# Reshaping a minibinder against ribosomal protein bL9

The surface this binder covers runs from a stretch of helix, across a short loop, to a set of β-strands and the turn between two of them. It mixes nonpolar side chains, such as valine, methionine and proline, with threonines and several acidic residues. It belongs to bL9, a protein of the large ribosomal subunit, here from Actinomycetota.

The target sequence, which may be just one domain of the protein: MSAKLILTEDIAGLGYKGEVVEVAPGYARNYLIPRNKAVKATPRAIAHVQALKQAKLAEFLRLKSDAEQIATKLVGKMVVIAARASEAGNLYGSVGAKDVVEAVRRDTGFNLEEQHVVLETPIRQVGTFPITISPHEEVQFPITVDVYPAEEQ

The starting minibinder, 88 residues long: MSEAEKDYLEAREAAFKLLEIVAKSYLKRARKGGSGFFSKEDIRRYVRLNKIVQAFLKKYREVIKTDNPESKEELRREYREQVEEVLG

Here is the predicted structure of the unmutated complex.
Amino acid sequence: MSAKLILTEDIAGLGYKGEVVEVAPGYARNYLIPRNKAVKATPRAIAHVQALKQAKLAEFLRLKSDAEQIATKLVGKMVVIAARASEAGNLYGSVGAKDVVEAVRRDTGFNLEEQHVVLETPIRQVGTFPITISPHEEVQFPITVDVYPAEEQ
Amino acid sequence: MSEAEKDYLEAREAAFKLLEIVAKSYLKRARKGGSGFFSKEDIRRYVRLNKIVQAFLKKYREVIKTDNPESKEELRREYREQVEEVLG
């Protein structure tokens, strides 16, 4: 005899979260269920899991569509950041992802998040720099950041 | 604004517009291909083009400052050749 369960987490050798599995009744009763690793695979529980999977997929696709709209508006755009620099073009400070987000908002009206700006090291010199924007794991595109020397007052 | 400064700003605006046009064409290619991503090759071309633009604008600003008339024409020709090499 076996017990039919839905896994609530990935379990090596048994299955992935959301899968329906058949296991020994003692394993279900004494280990999986008490430790919240699985629930009984009732028709209502199966329907609930399927609804959650569909909602998660719908959210993923909606977020992707939003990111693609951002890409359409921003791809290849030049954003300008004025920064204090030496005669040789070295910045006294640096330009980071926060500065890029602020420049994009100022120049285009779009609100990016810092984690969407792919910038591993701060910009420390004047010039033009290609910066990758990735507002979704399946959407990425370049912009150009122009760091221009500001005059001191 | 001086004539030289106006010349520089016009060259700068044209170069930035080129970068935008190229990036938009690569995005259109990515969408036609069904991926929604820029290809790694197209990203590398954009990076290379950006470096060409940066080098051109730096040199152009120097050339118009030093009043060196033949160098301006030669620099523009070199720039066009480099752009065509990347885009062709």

Nothing here is measured: the structures are modelled, and every effect on binding is a computational judgment of the modelled interface. Each variant is made from the best design so far and compared with it, and all substitutions are in the binder.

## Alanine in place of Arg12

Arg12 sits in the binder's first helix. The starting design cannot be placed reliably on the target, so this residue's contacts are unknown. With alanine, the design is predicted to bind more weakly, and arginine stays. The variant's position is just as uncertain, so no particular interaction can explain the result.

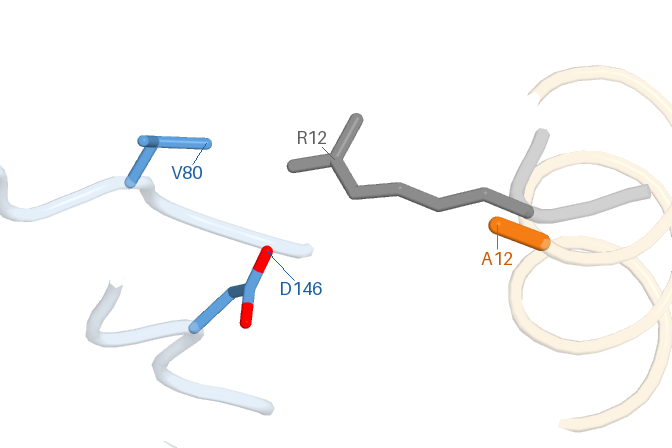
Alanine in place of Arg12 near the target's Val80 and Asp146, with the old side chain in gray, the new one in orange and target residues in blue. In every panel, a dashed line is a polar contact in that particular model; the text goes by what most predictions agree on, which may be fewer bonds.

## Phenylalanine in place of Gly36, methionine in place of Phe38

Both positions lie in the loop between the binder's first two helices, and neither has dependable contacts to begin with. This variant is expected to be a far stronger binder and becomes the best design so far.

The binder now has a well-defined place on the target. Phe36 rests against the target's Glu68, Ala71 and Val139, while Met38 meets Pro142. Both form backbone hydrogen bonds with the target's Gln140, much as neighboring β-strands do. That pairing, backed by nonpolar contact, probably anchors the loop, though the credit cannot be divided between the substitutions.

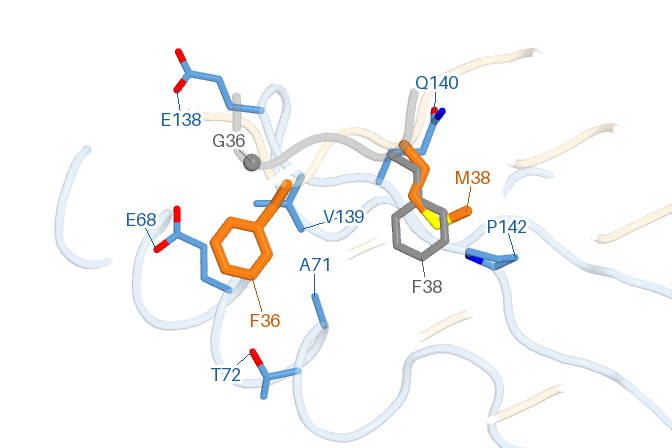
Phenylalanine in place of Gly36 and methionine in place of Phe38, with the target's Glu68, Ala71, Val139, Gln140 and Pro142.

## Glutamine in place of Tyr46

From the binder's second helix, Tyr46 lies against the target's Pro130 and Pro142 and hydrogen-bonds to Thr144. The glutamine variant is predicted to bind more weakly, so tyrosine is kept.

Gln46 only grazes Pro130, and a new contact between the binder's Phe16 and the target's Asp146 does not compensate. Aromatic rings fit well against prolines, and a slim polar side chain probably cannot supply that broad surface.

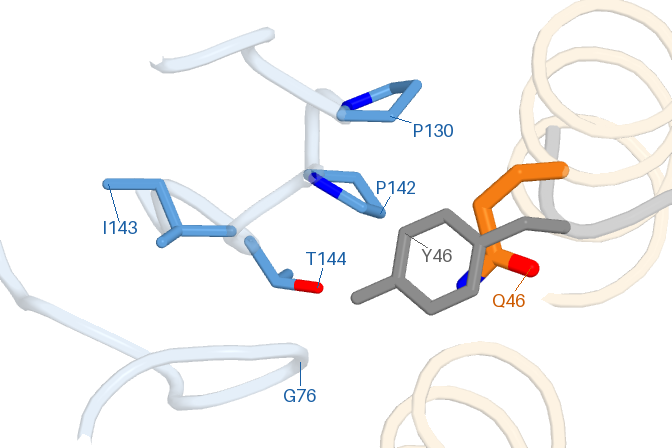
Glutamine in place of Tyr46, beside the target's Pro130, Pro142 and Thr144.

## Tryptophan in place of Phe16, glycine in place of Phe36

Phe16, in the first helix, touches the target's Met78 and Thr128. Phe36 contacts Glu68, Ala71 and Val139 and pairs with the backbone of Gln140. Together, these substitutions are expected to make a weaker binder, and neither is kept.

Trp16 holds on to the target's Met78 but trades Thr128 for Val80 and Asp146, while Gly36 merely brushes Glu68. The binder's Arg31 gains hydrogen bonds to the target's Thr72 and the backbone of Glu68, and its Glu20 loses close contact with Lys77. Stripping the loop of its ring is a plausible cause, but tryptophan may contribute too.

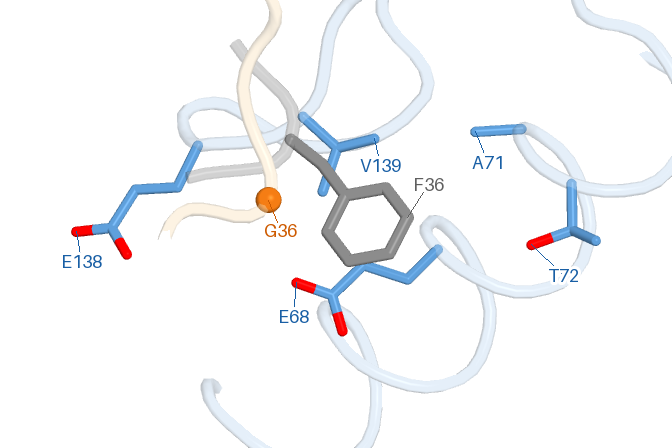
Glycine in place of Phe36, with the target's Glu68, Ala71 and Val139.

## Leucine in place of Lys24

Lys24, in the first helix, leans on the target's Val75 and sits near a like charge, the target's Lys77. Leucine gives a design predicted to bind more weakly, and lysine remains.

Leu24 still touches Val75 and removes the pairing of positive charges, so the contacts do not explain the loss.

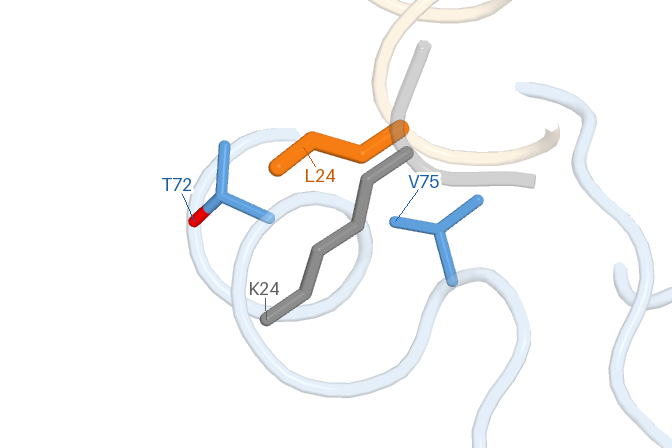
Leucine in place of Lys24, near the target's Thr72 and Val75.

## Aspartate in place of Glu20

One helical turn away, Glu20 lies against the target's Gly76 and Lys77 and forms a salt bridge with that lysine. The aspartate variant is expected to be a far weaker binder and is set aside.

The model can no longer place the binder with confidence. Aspartate has the same charge but is one carbon shorter, which suggests that reach matters here. It is also less comfortable in a helix than glutamate.

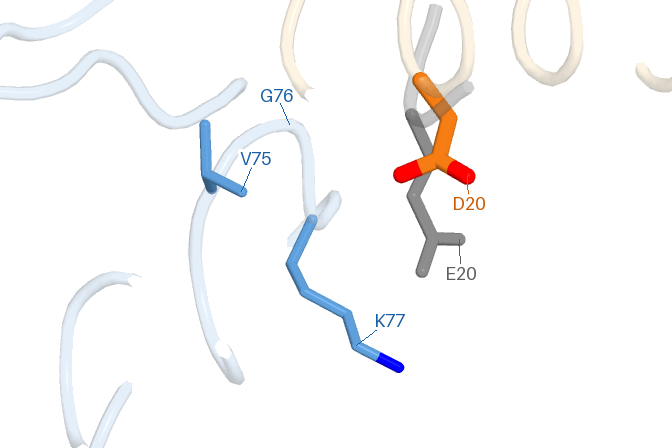
Aspartate in place of Glu20, with the target's Val75, Gly76 and Lys77.

## Lysine in place of Phe37

Phe37, in the binder's loop, touches the target's Glu138, Val139 and Gln140. With lysine, the design is predicted to bind more tightly, and it takes over as the best design so far.

Of those partners, Lys37 keeps only Gln140 in this model, so added contact is not the explanation. A positive side chain may suit the neighborhood of the target's Glu137 and Glu138 better than a nonpolar ring, although no salt bridge appears.

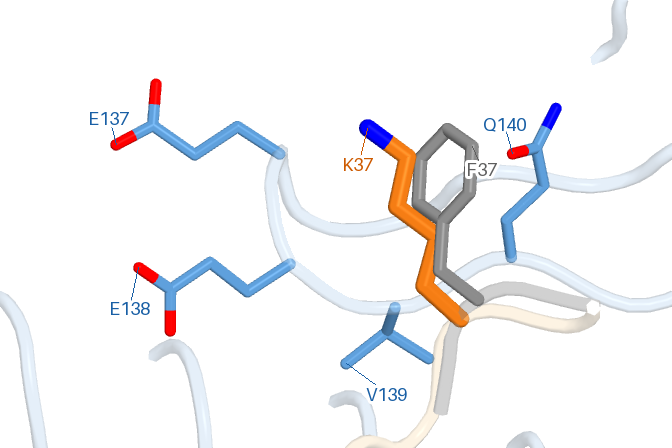
Lysine in place of Phe37, beside the target's Glu137, Glu138, Val139 and Gln140.

## Threonine in place of Phe16

Here Phe16, which spans the target's Met78 and Thr128, is changed on its own. A weaker binder is expected, and the substitution is dropped.

Thr16 reaches Met78 but not Thr128. Its short side chain probably cannot bridge them, and branching close to the backbone tends to suit helices poorly.

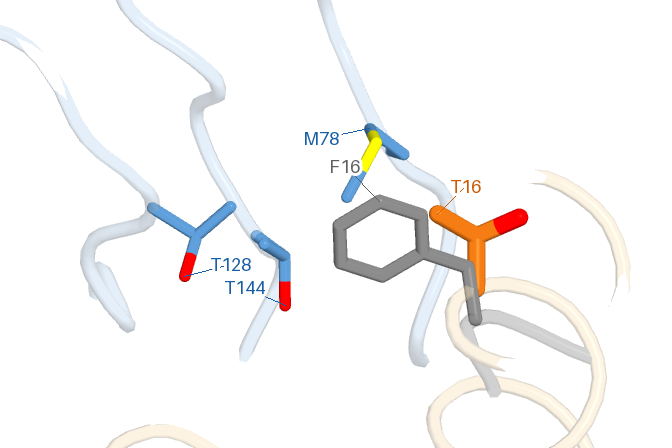
Threonine in place of Phe16, with the target's Met78, Thr128 and Thr144.

## Leucine in place of Phe16

Leucine is nonpolar and favors helices, and it replaces the same ring between the target's Met78 and Thr128. This variant is predicted to bind more weakly, leaving phenylalanine in place.

Leu16 also touches only Met78, so nonpolar character alone seems insufficient. Threonine, leucine and the earlier tryptophan all lose the target's Thr128, which points to the shape of phenylalanine, though tryptophan is never tested alone.

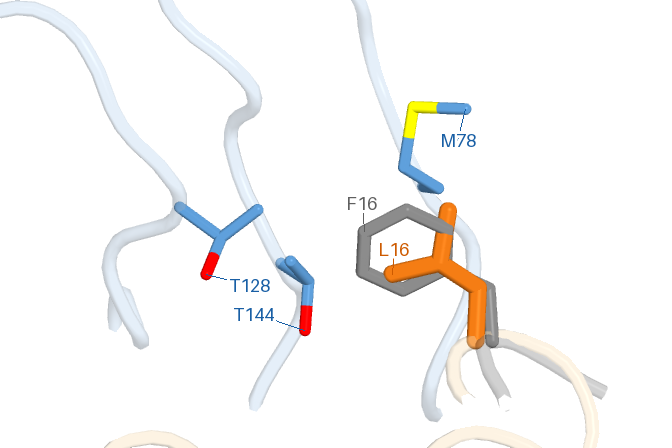
Leucine in place of Phe16, with the target's Met78, Thr128 and Thr144.

## Asparagine in place of Ile43

Ile43, in the second helix, rests on the target's Gln140. The asparagine variant is predicted to bind about as tightly, and isoleucine is retained.

Asn43 makes no lasting contact with the target. The binder's Met38 loses its backbone bond to Gln140, Val47 leaves Pro130, and Asn50 loses its hydrogen bond to Thr144. Meanwhile, the binder's Lys37 gains contact with Glu138 and a hydrogen bond to the backbone of Glu137, which may offset those losses.

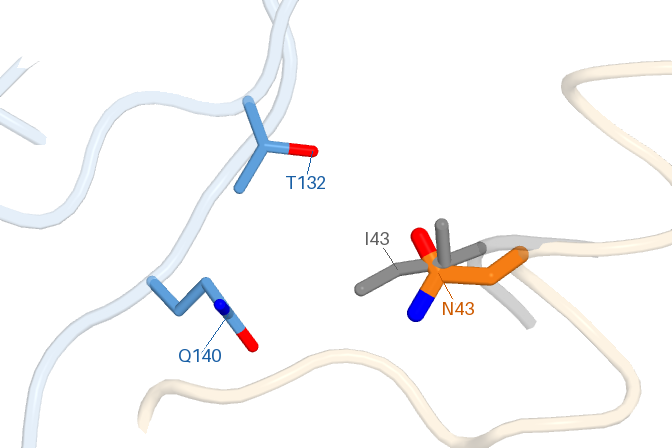
Asparagine in place of Ile43, near the target's Thr132 and Gln140.

## Isoleucine in place of Leu27

Leu27, in the first helix, nestles against the target's Ala71 and Val75. Its isomer isoleucine is expected to make a far weaker binder, so leucine stays.

Ile27 keeps Val75 but exchanges Ala71 for the target's Phe141. Elsewhere, the binder's Ala23, Ile43 and Val47 lose touch with Val75, Gln140 and Pro130, respectively. Moving the branch nearer the backbone seems to disturb how both helices sit on the target.

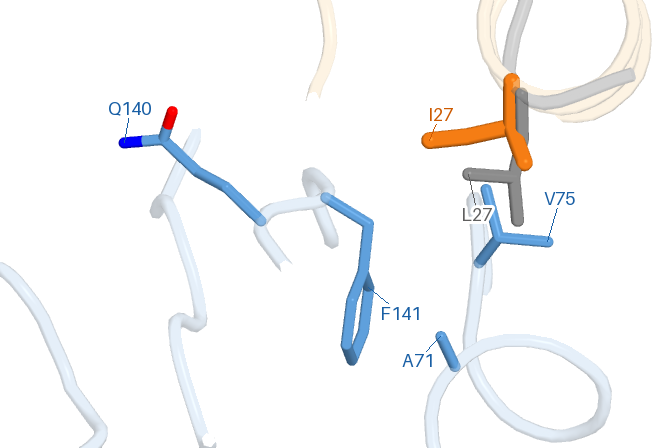
Isoleucine in place of Leu27, with the target's Ala71, Val75, Gln140 and Phe141.

## Tryptophan in place of Tyr46

In the best design so far, Tyr46 contacts the target's Pro130, Pro142 and Ile143 and hydrogen-bonds to Thr144. Predicted binding is essentially unchanged with tryptophan, and tyrosine is kept.

Trp46 covers the same residues, touching Thr144 without the hydrogen bond. The binder's Phe16 slips off Thr128, and Phe36 off Ala71. Taken with the glutamine variant, this suggests that a broad aromatic face matters more than tyrosine's hydroxyl.

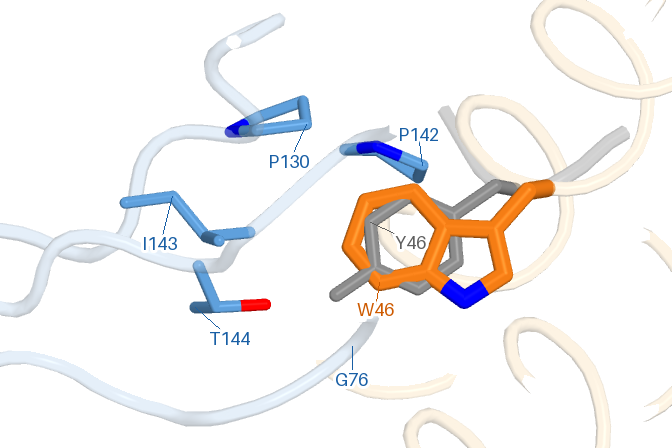
Tryptophan in place of Tyr46, with the target's Pro130, Pro142, Ile143 and Thr144.

## Phenylalanine in place of Val47

Next along the second helix, Val47 touches the target's Pro130. The phenylalanine variant is expected to be a stronger binder and is carried forward as the best design so far.

Phe47 keeps Pro130 and extends to the target's Ile131. Covering more of this strand probably outweighs the contact that the binder's Phe36 loses with Ala71.

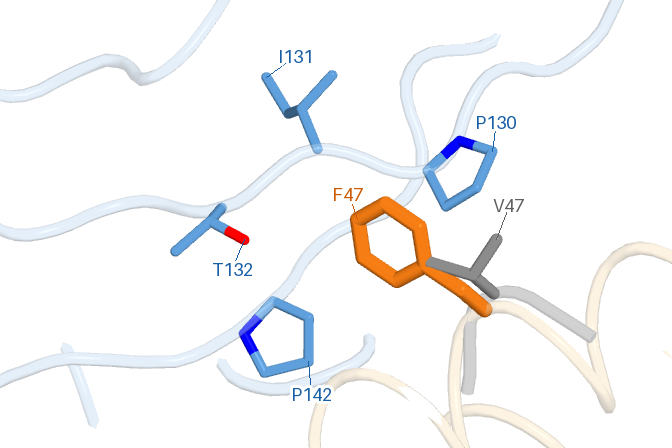
Phenylalanine in place of Val47, beside the target's Pro130, Ile131, Thr132 and Pro142.

## Alanine in place of Ile64

Ile64 sits late in the second helix and has no persistent contact with the target. With alanine, the design is predicted to bind about as well, and the change is not adopted. Ala64 is also clear of the target, which likely explains the indifference.

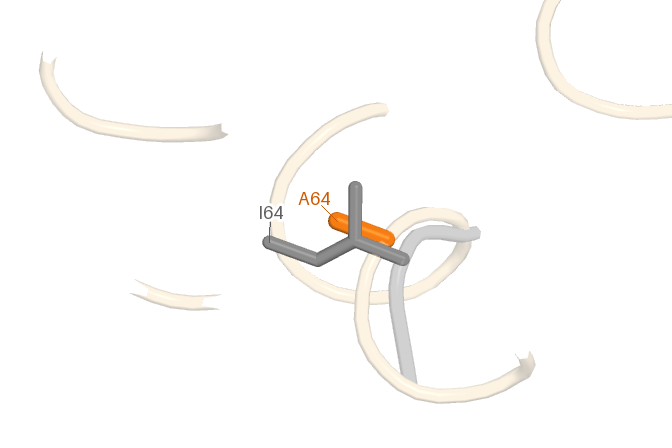
Alanine in place of Ile64, with no target residue near enough to be drawn.

## Alanine in place of Lys32

Lys32, at the end of the first helix, makes no regular contact with the target. The variant is expected to be neither a stronger nor a weaker binder, so lysine remains. Ala32 gains no partner, and the charge here appears to matter little to the interface.

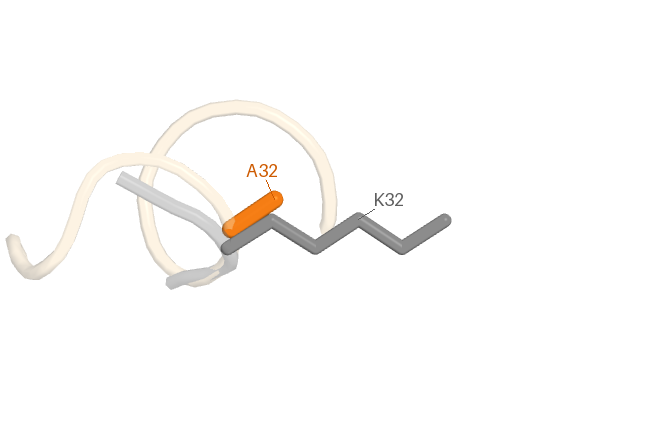
Alanine in place of Lys32, with no target residue within range of the close-up.

## Phenylalanine in place of Asn50

Asn50, in the second helix, touches the target's Pro130 and hydrogen-bonds to Thr144. Phenylalanine leaves predicted binding about where it was, and asparagine is kept.

Phe50 gives up the hydrogen bond but spreads over the target's Thr128, Phe129, Pro130 and Thr144. The binder's Phe36 regains Ala71, and both it and Lys37 form backbone bonds with Glu138. However, the binder's Ala23 loses Val75, and Tyr46 loses Gly76 and Pro130, so gains and losses may cancel.

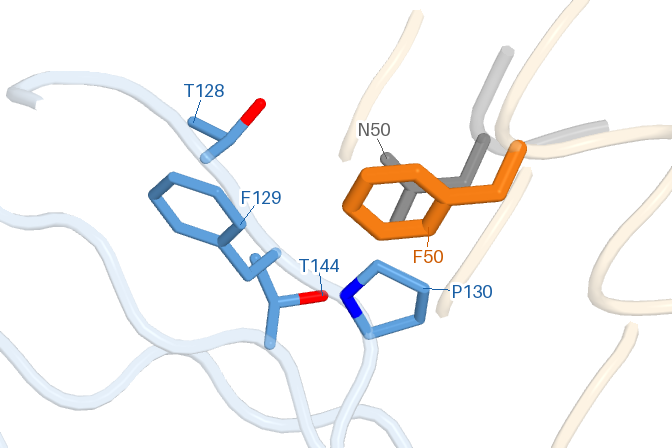
Phenylalanine in place of Asn50, with the target's Thr128, Phe129, Pro130 and Thr144.

## The resulting design

The best design overall carries phenylalanine in place of Gly36, lysine in place of Phe37, methionine in place of Phe38 and phenylalanine in place of Val47. It is predicted to bind far more tightly than the starting design, with a confidently modelled interface.

Its sequence: MSEAEKDYLEAREAAFKLLEIVAKSYLKRARKGGSFKMSKEDIRRYFRLNKIVQAFLKKYREVIKTDNPESKEELRREYREQVEEVLG

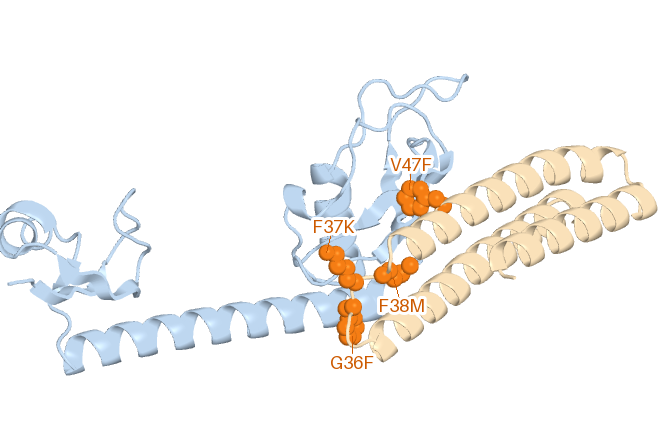
The whole final complex, with the target in pale blue, the binder in pale orange and the side chains that differ from the start as orange spheres.

## What this target wants from a binder

The predictions favor a loop that pairs with the backbone of the target's Gln140, with the binder's Phe36 and Met38 supplying nonpolar contact on either side. Between them, lysine is preferred to phenylalanine. In the final model, that lysine touches the target's Glu138 and hydrogen-bonds to the backbone of Glu137.

On the binder's first helix, they favor exact shapes: Phe16 against the target's Met78 and Thr128, Glu20 reaching Gly76 and Lys77, and Leu27 against Ala71 and Val75. Lysine fares better than leucine at position 24. Arginine is preferred to alanine at position 12, where it forms a salt bridge with the target's Asp146 in the final model.

On the second helix, they favor aromatic rings around the target's Pro130, with tyrosine or tryptophan at binder position 46 and phenylalanine at 47. Binder positions 43 and 50 tolerate the substitutions tried, as do 32 and 64 outside the interface.

The changes to avoid, by these predictions, are a smaller side chain at position 16 or glutamine at 46 and, above all, two that look conservative: aspartate in place of Glu20 and isoleucine in place of Leu27.